The target is the potassium channel tetramerisation-type BTB domain-containing protein of Physcomitrium patens.

Target sequence: MGNCCCGCKKWNKHVRFNVGGAKFDTTFGTVTRRGKDRTNLLALMVTKRWCCRRRRGLKRLTTIYSNAETFIDRDGTHFRHILNWLRDGDGVVPELDAASYRALLKEAEYYRLDKMVKAIWEVLNPTMEYVAKN

Starting nanobody, numbered sequentially rather than by an antibody scheme: QVQLVESGGGLVRTGGSLRLSCAASGSISSDDYVKWYRQAPGLQREWIATITGDLPPYYASSVEGRFTGSRENEETVYLYLNNLEPEDTAVYYCEVKYYSTFRSYWGQGTQVTVSS

The two are predicted to dock like this:
């Protein structure tokens, strides 16, 4: 039995982001949707900090699992909405003006949150259009 | 109004390869997103790939490492399907999301059938 997160409850592990200078705190469970979404970019970023990989090169657990922030060179203005989507699950988008939805949509695309992209896109375009071959 | 045409589908054996194309009647800029989906009979459409001009393409875990997307030019995007399995049998669709107009368009789809 180790003291690392391989044998521990990893969902509550603290995760820190700095998004363009704006600081955010969340959990491993939030960014991975408690295992339901391991392919979004935030999940991929924090998965490399998995504490059970104690021998990656010469790195020690303390280096990999320190409280270091993950810096993201993106606009952080709407990042809270990204985290709230991950916290609360699918189906609810914030009420925003059109310009803010467009900005948030680009961030959701960047973080590979395809369900969020679809939800926001439907708010902006309530009738789905299917282009038929002519 | 933009029209999309998928092509390149067909019947292949397990382990085979196909190249799908998505041809748009309008220009696809580096800010626009091309997404590939597939739909097996009786199932919902499943996202499989996203291709953009600004960032590396990315894929659903079910196809990562086997499928590769690329842009041929401003009107045409390819999806290379390698090491195909019978579970890949589906109608494949492309969607182009135009961020200048905030509109998206879909093609009619192209059938891919993988036999054992």
């Amino acid at each position: 039995m180790g003291n690392c997160c391989c044998g521990c409850k990893k969902w509550n592990k603290h995760v820190r982001f700095n998004v363009g200078g704006a600081k955010f705190d969340t959990t491993f469970g939030t960014v991975t949707r408690r295992g339901k979404d391991r392919t979004n970019l935030l999940a991929l970023m924090v998965t490399k900090r998995w504490c059970c990989r104690r021998r990656r090169g010469l790195k020690r657990l303390t280096t990999i699992y320190s409280n270091a922030e993950t810096f993201i060179d993106r606009d952080g203005t709407h990042f809270r909405h990204i985290l709230n989507w991950l916290r609360d699950g699918d189906g609810v988008v914030p009420e925003l003006d059109a310009a803010s939805y467009r900005a948030l949509l680009k961030e959701a695309e960047y973080y590979r949150l395809d369900k969020m992209v679809k939800a926001i896109w439907e708010v902006l375009n309530p009738t789905m259009e299917y282009v038929a071959k002519n | 109004q933009v029209q999309l045409v998928e092509s390149g589908g067909g019947l292949v054996r397990t382990g085979g390869s196909l190249r799908l194309s998505c041809a748009a009647s309008g220009s696809i800029s580096s800010d626009d997103y091309v997404k590939w989906y597939r739909q097996a009979p009786g199932l919902q459409r499943e996202w499989i790939a996203t291709i953009t001009g600004d960032l590396p393409p990315y894929y659903a875990s079910s196809v990562e490492g086997r499928f590769t997307g690329s842009r041929e030019n401003e009107e045409t995007v390819y999806l290379y399907l390698n090491n195909l399995e019978p579970e890949d049998t589906a109608v494949y669709y492309c969607e182009v999301k135009y961020y200048s107009t905030f509109r998206s368009y879909w093609g009619q789809g192209t059938q891919v059938t993988v036999s054992s």

Every structure and effect described here is a computed prediction, and no binding has been measured.

Q: Binder L55 in CDR2 rests against target Y110, and binder K97 in CDR3 against target W121. Are L55S and K97V together harmful or helpful?

A: Very harmful, the prediction suggests. The variant cannot be placed reliably on the target. Both side chains become shorter and may no longer reach their aromatic partners, so the starting design is kept.

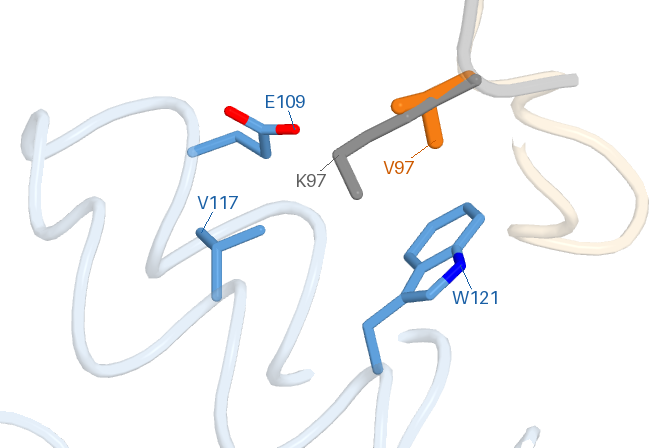
K97V on the starting pose near target E109, V117 and W121, with the old side chain gray, the new one orange and target residues blue. Here and below, any dashes link polar atoms that lie close in one sampled model; only those that persist from model to model count as bonds in the text.

Q: In the binder's CDR1, D31 grazes target K106 and Y33 lies against target E109. Is the effect of D31E with Y33K positive, negative, or null?

A: Strongly negative for predicted affinity, with no dependable binding arrangement. Lysine might seem to suit a nearby glutamate, but it may be a poor substitute for tyrosine's broad ring.

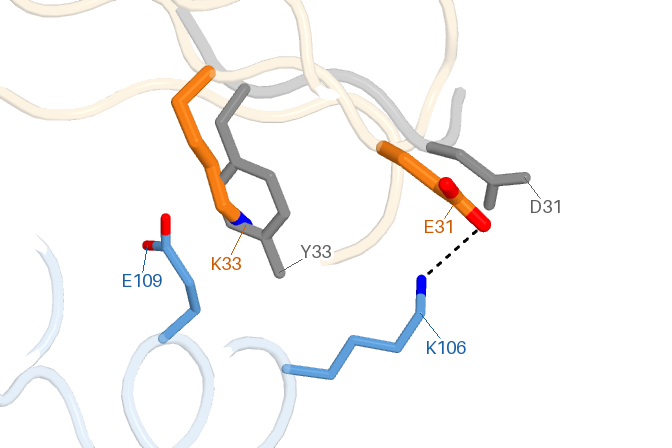
Y33K and D31E beside target K106 and E109.

Q: Binder Y33 touches target E109, binder K35 in CDR1 forms a salt bridge with it, and binder K97 meets target W121. Do Y33F, K35L and K97L leave affinity intact?

A: No, predicted affinity drops sharply, and the binder's position becomes uncertain. Removing a hydroxyl and two positive charges probably leaves the target's glutamate short of polar partners.

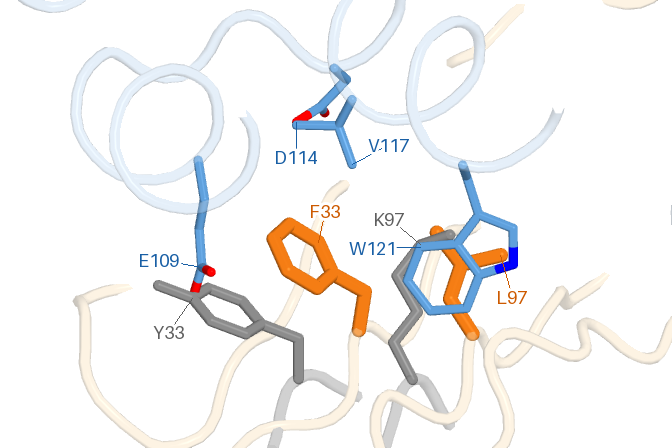
Y33F and K97L with target E109, D114, V117 and W121.

Q: Binder Y58 in CDR2 leans on target R112, while binder Y98 in CDR3 only brushes target W121. Is Y58E with Y98D harmful or helpful?

A: Very harmful, by prediction, and no convincing complex forms. Glutamate could pair with arginine, but exchanging two rings for acids may cost packing or disturb the binder's loops.

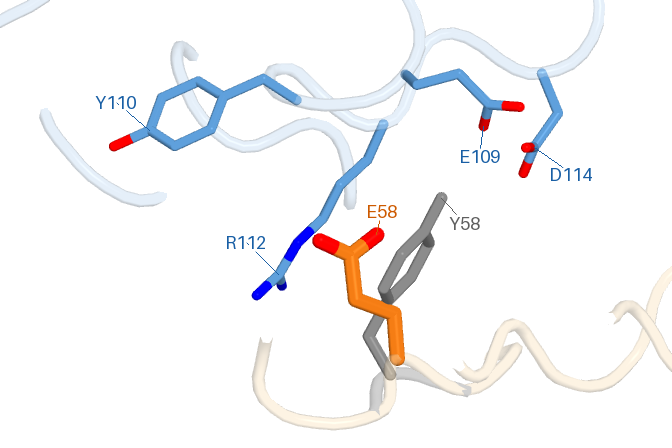
Y58E overlaid on the starting pose, with target E109, Y110, R112 and D114.

Q: In the binder's CDR3, Y99 contacts target L105, K106 and W121 and hydrogen-bonds to E109. Binder F102 nestles among target R102, L105, W121 and L124, and binder L55 meets target Y110. Is the effect of L55G, Y99D and F102Q positive, negative, or null?

A: The computed effect is strongly negative. New contacts cannot be assigned, but the changes plausibly strip away much of the cover over the target's hydrophobic surface.

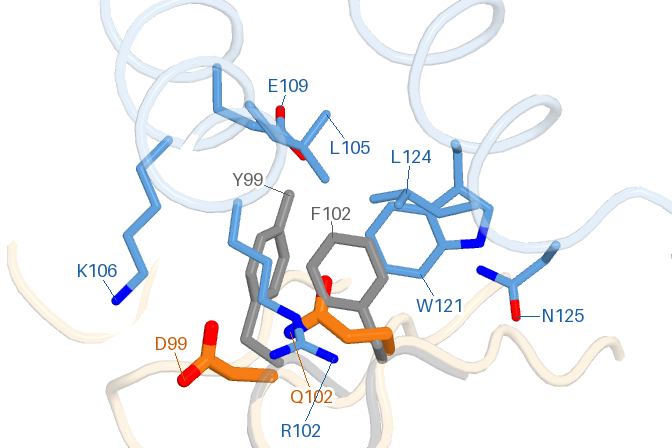
F102Q and Y99D on the starting pose, near target R102, L105, K106, E109 and W121.

Q: Binder Y58 touches target R112, and binder F102 occupies the patch around target W121. Do Y58K and F102L leave affinity intact?

A: No, modelled affinity falls steeply, without a trustworthy pose. Lysine may repel the target's arginine, and leucine may fill the patch less well than a flat ring.

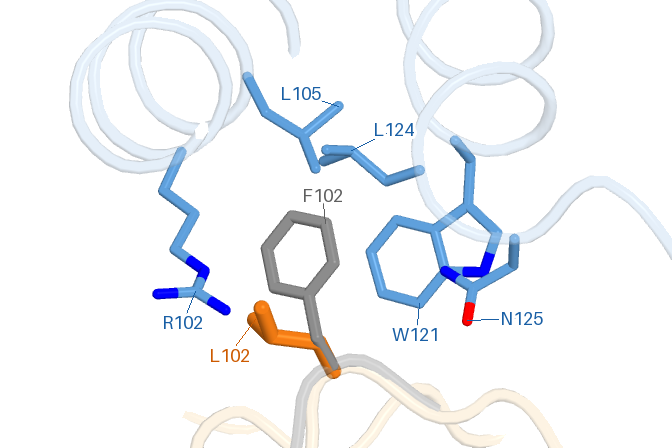
F102L on the starting pose, among target R102, L105, W121 and L124.

Q: Binder Y33 and K35 both engage target E109. Is the pair Y33N and K35N harmful or helpful?

A: Harmful in the prediction, though less severely than the earlier changes. Placement is again uncertain. Asparagine is polar but short and neutral, so it cannot keep the salt bridge and probably loses the ring's packing.

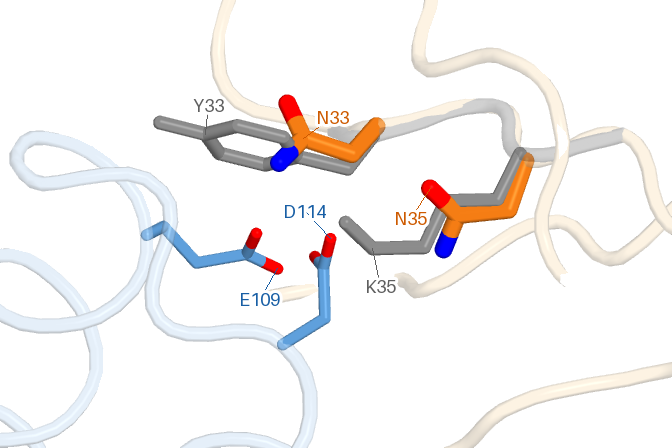
Y33N and K35N on the starting pose, beside target E109 and D114.

Q: Binder Y33 meets target E109, binder F102 covers the hydrophobic patch, and its CDR3 neighbour R103 skims target W121 and N125. Is the effect of Y33V, F102D and R103V positive, negative, or null?

A: Strongly negative, as modelled, with no reliable interface. Burying aspartate against hydrophobic residues is a likely cost, though the other changes may contribute.

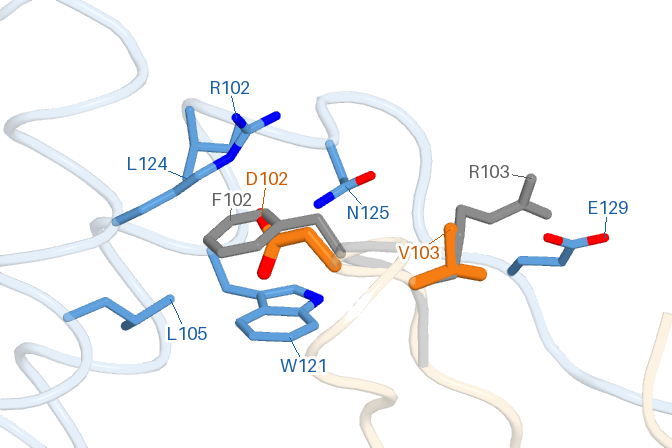
F102D and R103V on the starting pose, near target L105, W121, L124 and N125.

Q: Binder K35 pairs with target E109, and binder K97 lies along target W121. Do K35R and K97R leave affinity intact?

A: No, expected affinity drops greatly, and the binder finds no clear seat. Both charges survive, so the trouble may be fitting arginine's bulkier tip at one or both positions.

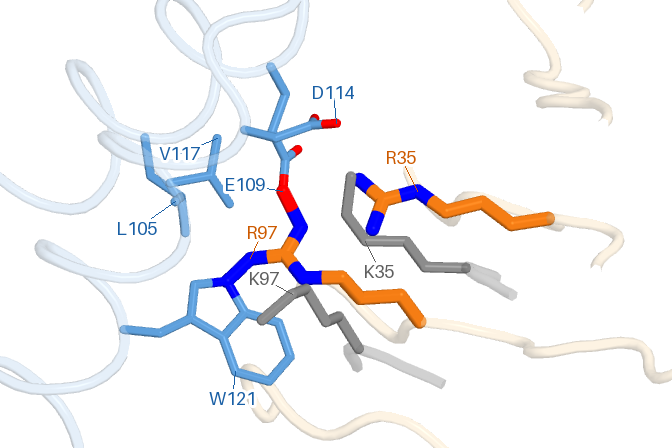
K97R and K35R with target L105, E109, D114 and W121.

Q: Binder Y58 rests on target R112, and binder K97 on target W121. Is Y58W with K97R harmful or helpful?

A: Helpful, according to the prediction. The binder shifts, and its W58 lies against target E109 and Y110. Binder R97 touches target W121 and E109 and forms salt bridges with E109 and D114. Target K106 gains a backbone hydrogen bond from binder D31 and packing from binder Y33. Binder W47 reaches target R112, while binder L55 leaves target Y110.

Arginine's reach toward the acids and tryptophan's larger face may both help. Since K97R also appears in the previous variant, that loss may stem from K35R or from crowding two arginines. Y58W and K97R are carried forward in the best design so far.

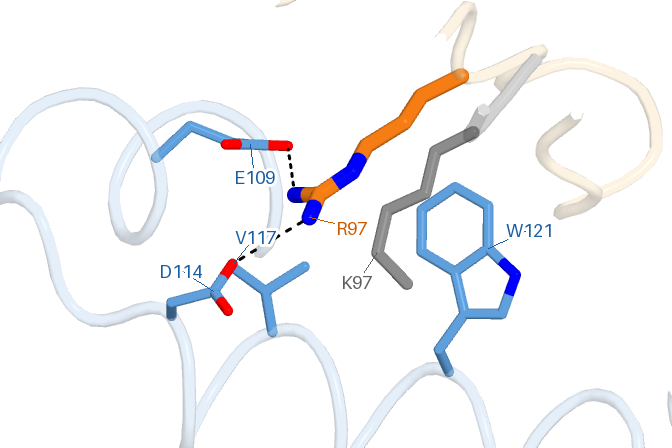
K97R with target E109, D114, V117 and W121.

Q: Binder R97 now bridges target E109 and D114, while binder F102 fills the hydrophobic patch and makes backbone hydrogen bonds to target W121 and N125. Is the effect of R97M with F102Q positive, negative, or null?

A: Strongly negative for computed affinity, and no credible pose emerges. Methionine cannot form the salt bridges, and glutamine is probably too polar for the patch.

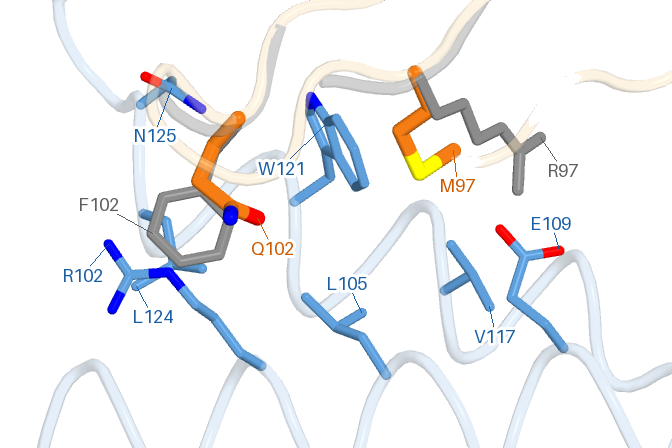
F102Q and R97M on the earlier design's pose, near target L105, E109, W121 and L124.

Q: Binder T52 in CDR2 has no steady target contact. Binder Y99 touches target L105, K106 and W121 and hydrogen-bonds to E109 and, through the backbone, R102. Binder S104 in CDR3 grazes target W121. Do T52N, Y99V and S104L leave affinity unchanged?

A: No, predicted affinity actually increases greatly. The binder shifts again, with its L104 against target W121 and M128. Binder V99 rests on target R102 and keeps the backbone bond, while binder N52 just brushes target K106. That lysine gains packing and a salt bridge from binder D54 but loses its backbone bond from binder D31. Binder Y33 now hydrogen-bonds to the lysine's backbone instead of packing against it, and binder W47 leaves target R112.

Leucine plausibly extends the hydrophobic contact, and the smaller valine may let the binder settle differently, but no change is tested alone. All three are carried forward.

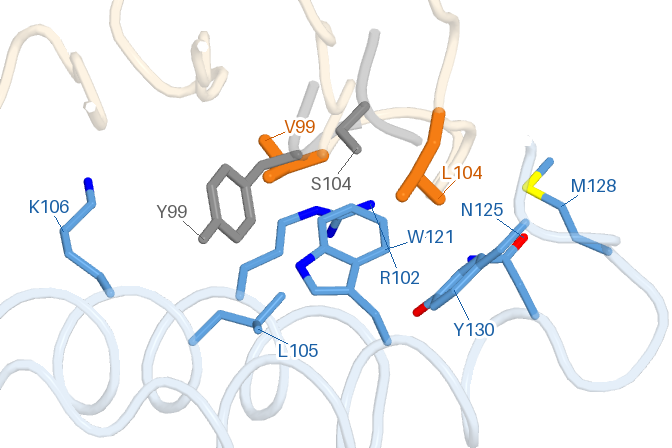
Y99V and S104L with target R102, L105, K106, W121 and M128.

Q: Binder D54 in CDR2 pairs with target K106, and binder F102 now contacts target A98, R102, W121 and L124. Is D54M with F102S harmful or helpful?

A: Very harmful in the model, compared with the best design so far. The complex is poorly defined, probably because a salt bridge and a large hydrophobic contact vanish together.

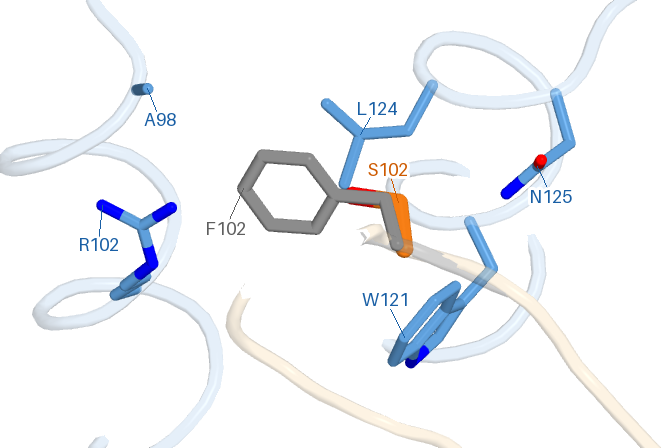
F102S on the earlier design's pose, among target A98, R102, W121 and L124.

Q: In the current pose, binder W58, R97 and V99 lie against target R112, W121 and R102, respectively. Is the effect of W58Y, R97L and V99Y positive, negative, or null?

A: Strongly negative, by prediction, with no dependable contacts to explain it. Both tyrosines are accommodated in the starting design, so the cause may be the lost arginine or a poor fit in the shifted pose.

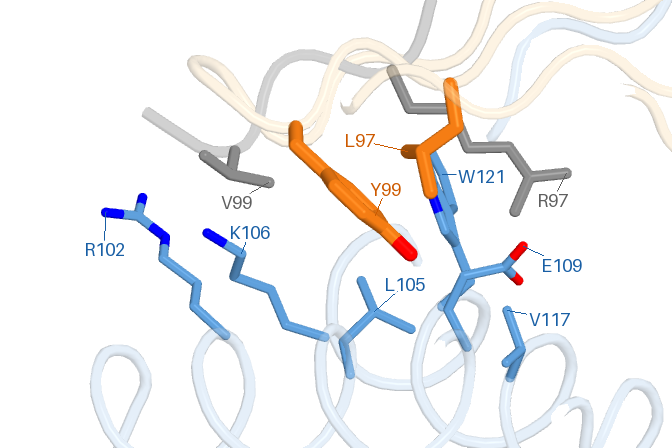
V99Y and R97L with target R102, K106, E109 and W121.

Q: Binder Y33 engages target E109 and the K106 backbone, while binder R97 and F102 both touch target W121. Do Y33N, R97E and F102Y leave affinity intact?

A: No, computed affinity falls sharply, and the binder's placement is unresolved. The new glutamate may be repelled by the target's acids, and tyrosine's hydroxyl may be awkward to bury.

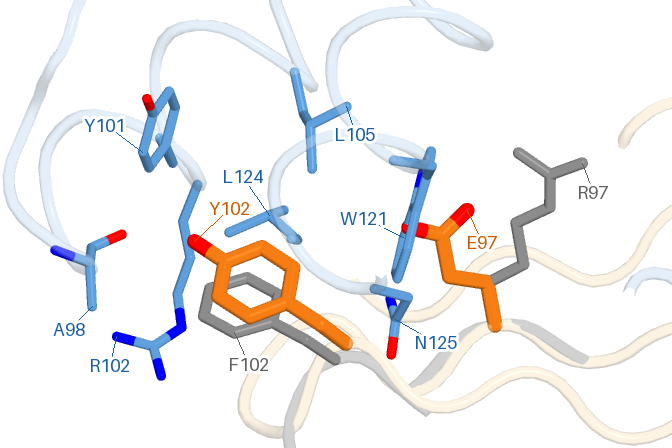
F102Y and R97E on the earlier design's pose, near target A98, R102, W121 and L124.

Q: Binder Y33 sits by target K106 and E109, and binder F102 by target A98, R102, W121 and L124. Is Y33H with F102L harmful or helpful?

A: Very harmful, the model suggests, with no well-defined complex. Histidine stays aromatic and leucine hydrophobic, but both are smaller and may fall short of their partners.

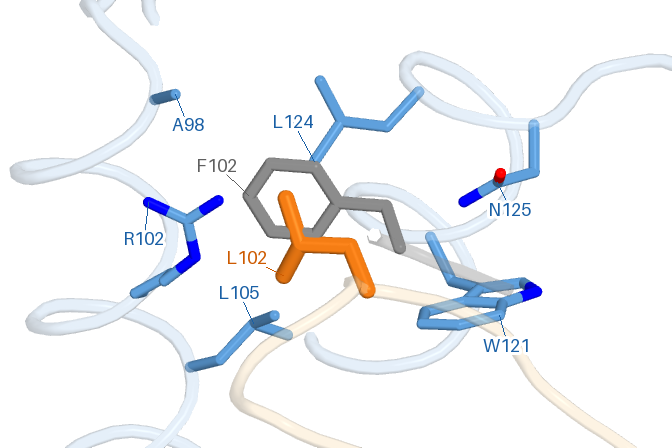
F102L among target A98, R102, L105, W121 and L124.

The best design overall carries T52N, Y58W, K97R, Y99V and S104L. It is predicted to bind far better than the start, with a confidently modelled interface.

Final sequence: QVQLVESGGGLVRTGGSLRLSCAASGSISSDDYVKWYRQAPGLQREWIATINGDLPPWYASSVEGRFTGSRENEETVYLYLNNLEPEDTAVYYCEVRYVSTFRLYWGQGTQVTVSS

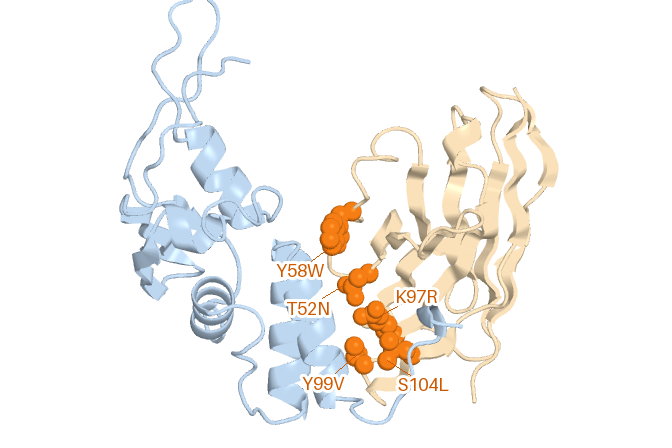
The whole final complex, with the target pale blue, the binder pale orange and side chains that differ from the start as orange spheres.

The predictions favor a binder whose CDR3 covers the hydrophobic surface around target W121, using phenylalanine at 102, leucine at 104 and a long, positive arginine at 97. Binder framework W106 extends the contact to target V131. A compact binder V99 suits this arrangement, and backbone hydrogen bonds link it and binder S100 to target R102, and binder F102 to target N125.

Alongside that surface, the predictions favor matched charges: binder K35 opposite target E109, and binder D31 and D54 opposite target K106. Binder Y33 and L55 add packing in this region, and aromatic binder W58 meets target R112.

They argue against shrinking binder Y33, replacing binder K35 or F102, or removing the positive charge at binder position 97. Every variant combines changes, so these preferences are inferred from combinations rather than established one position at a time.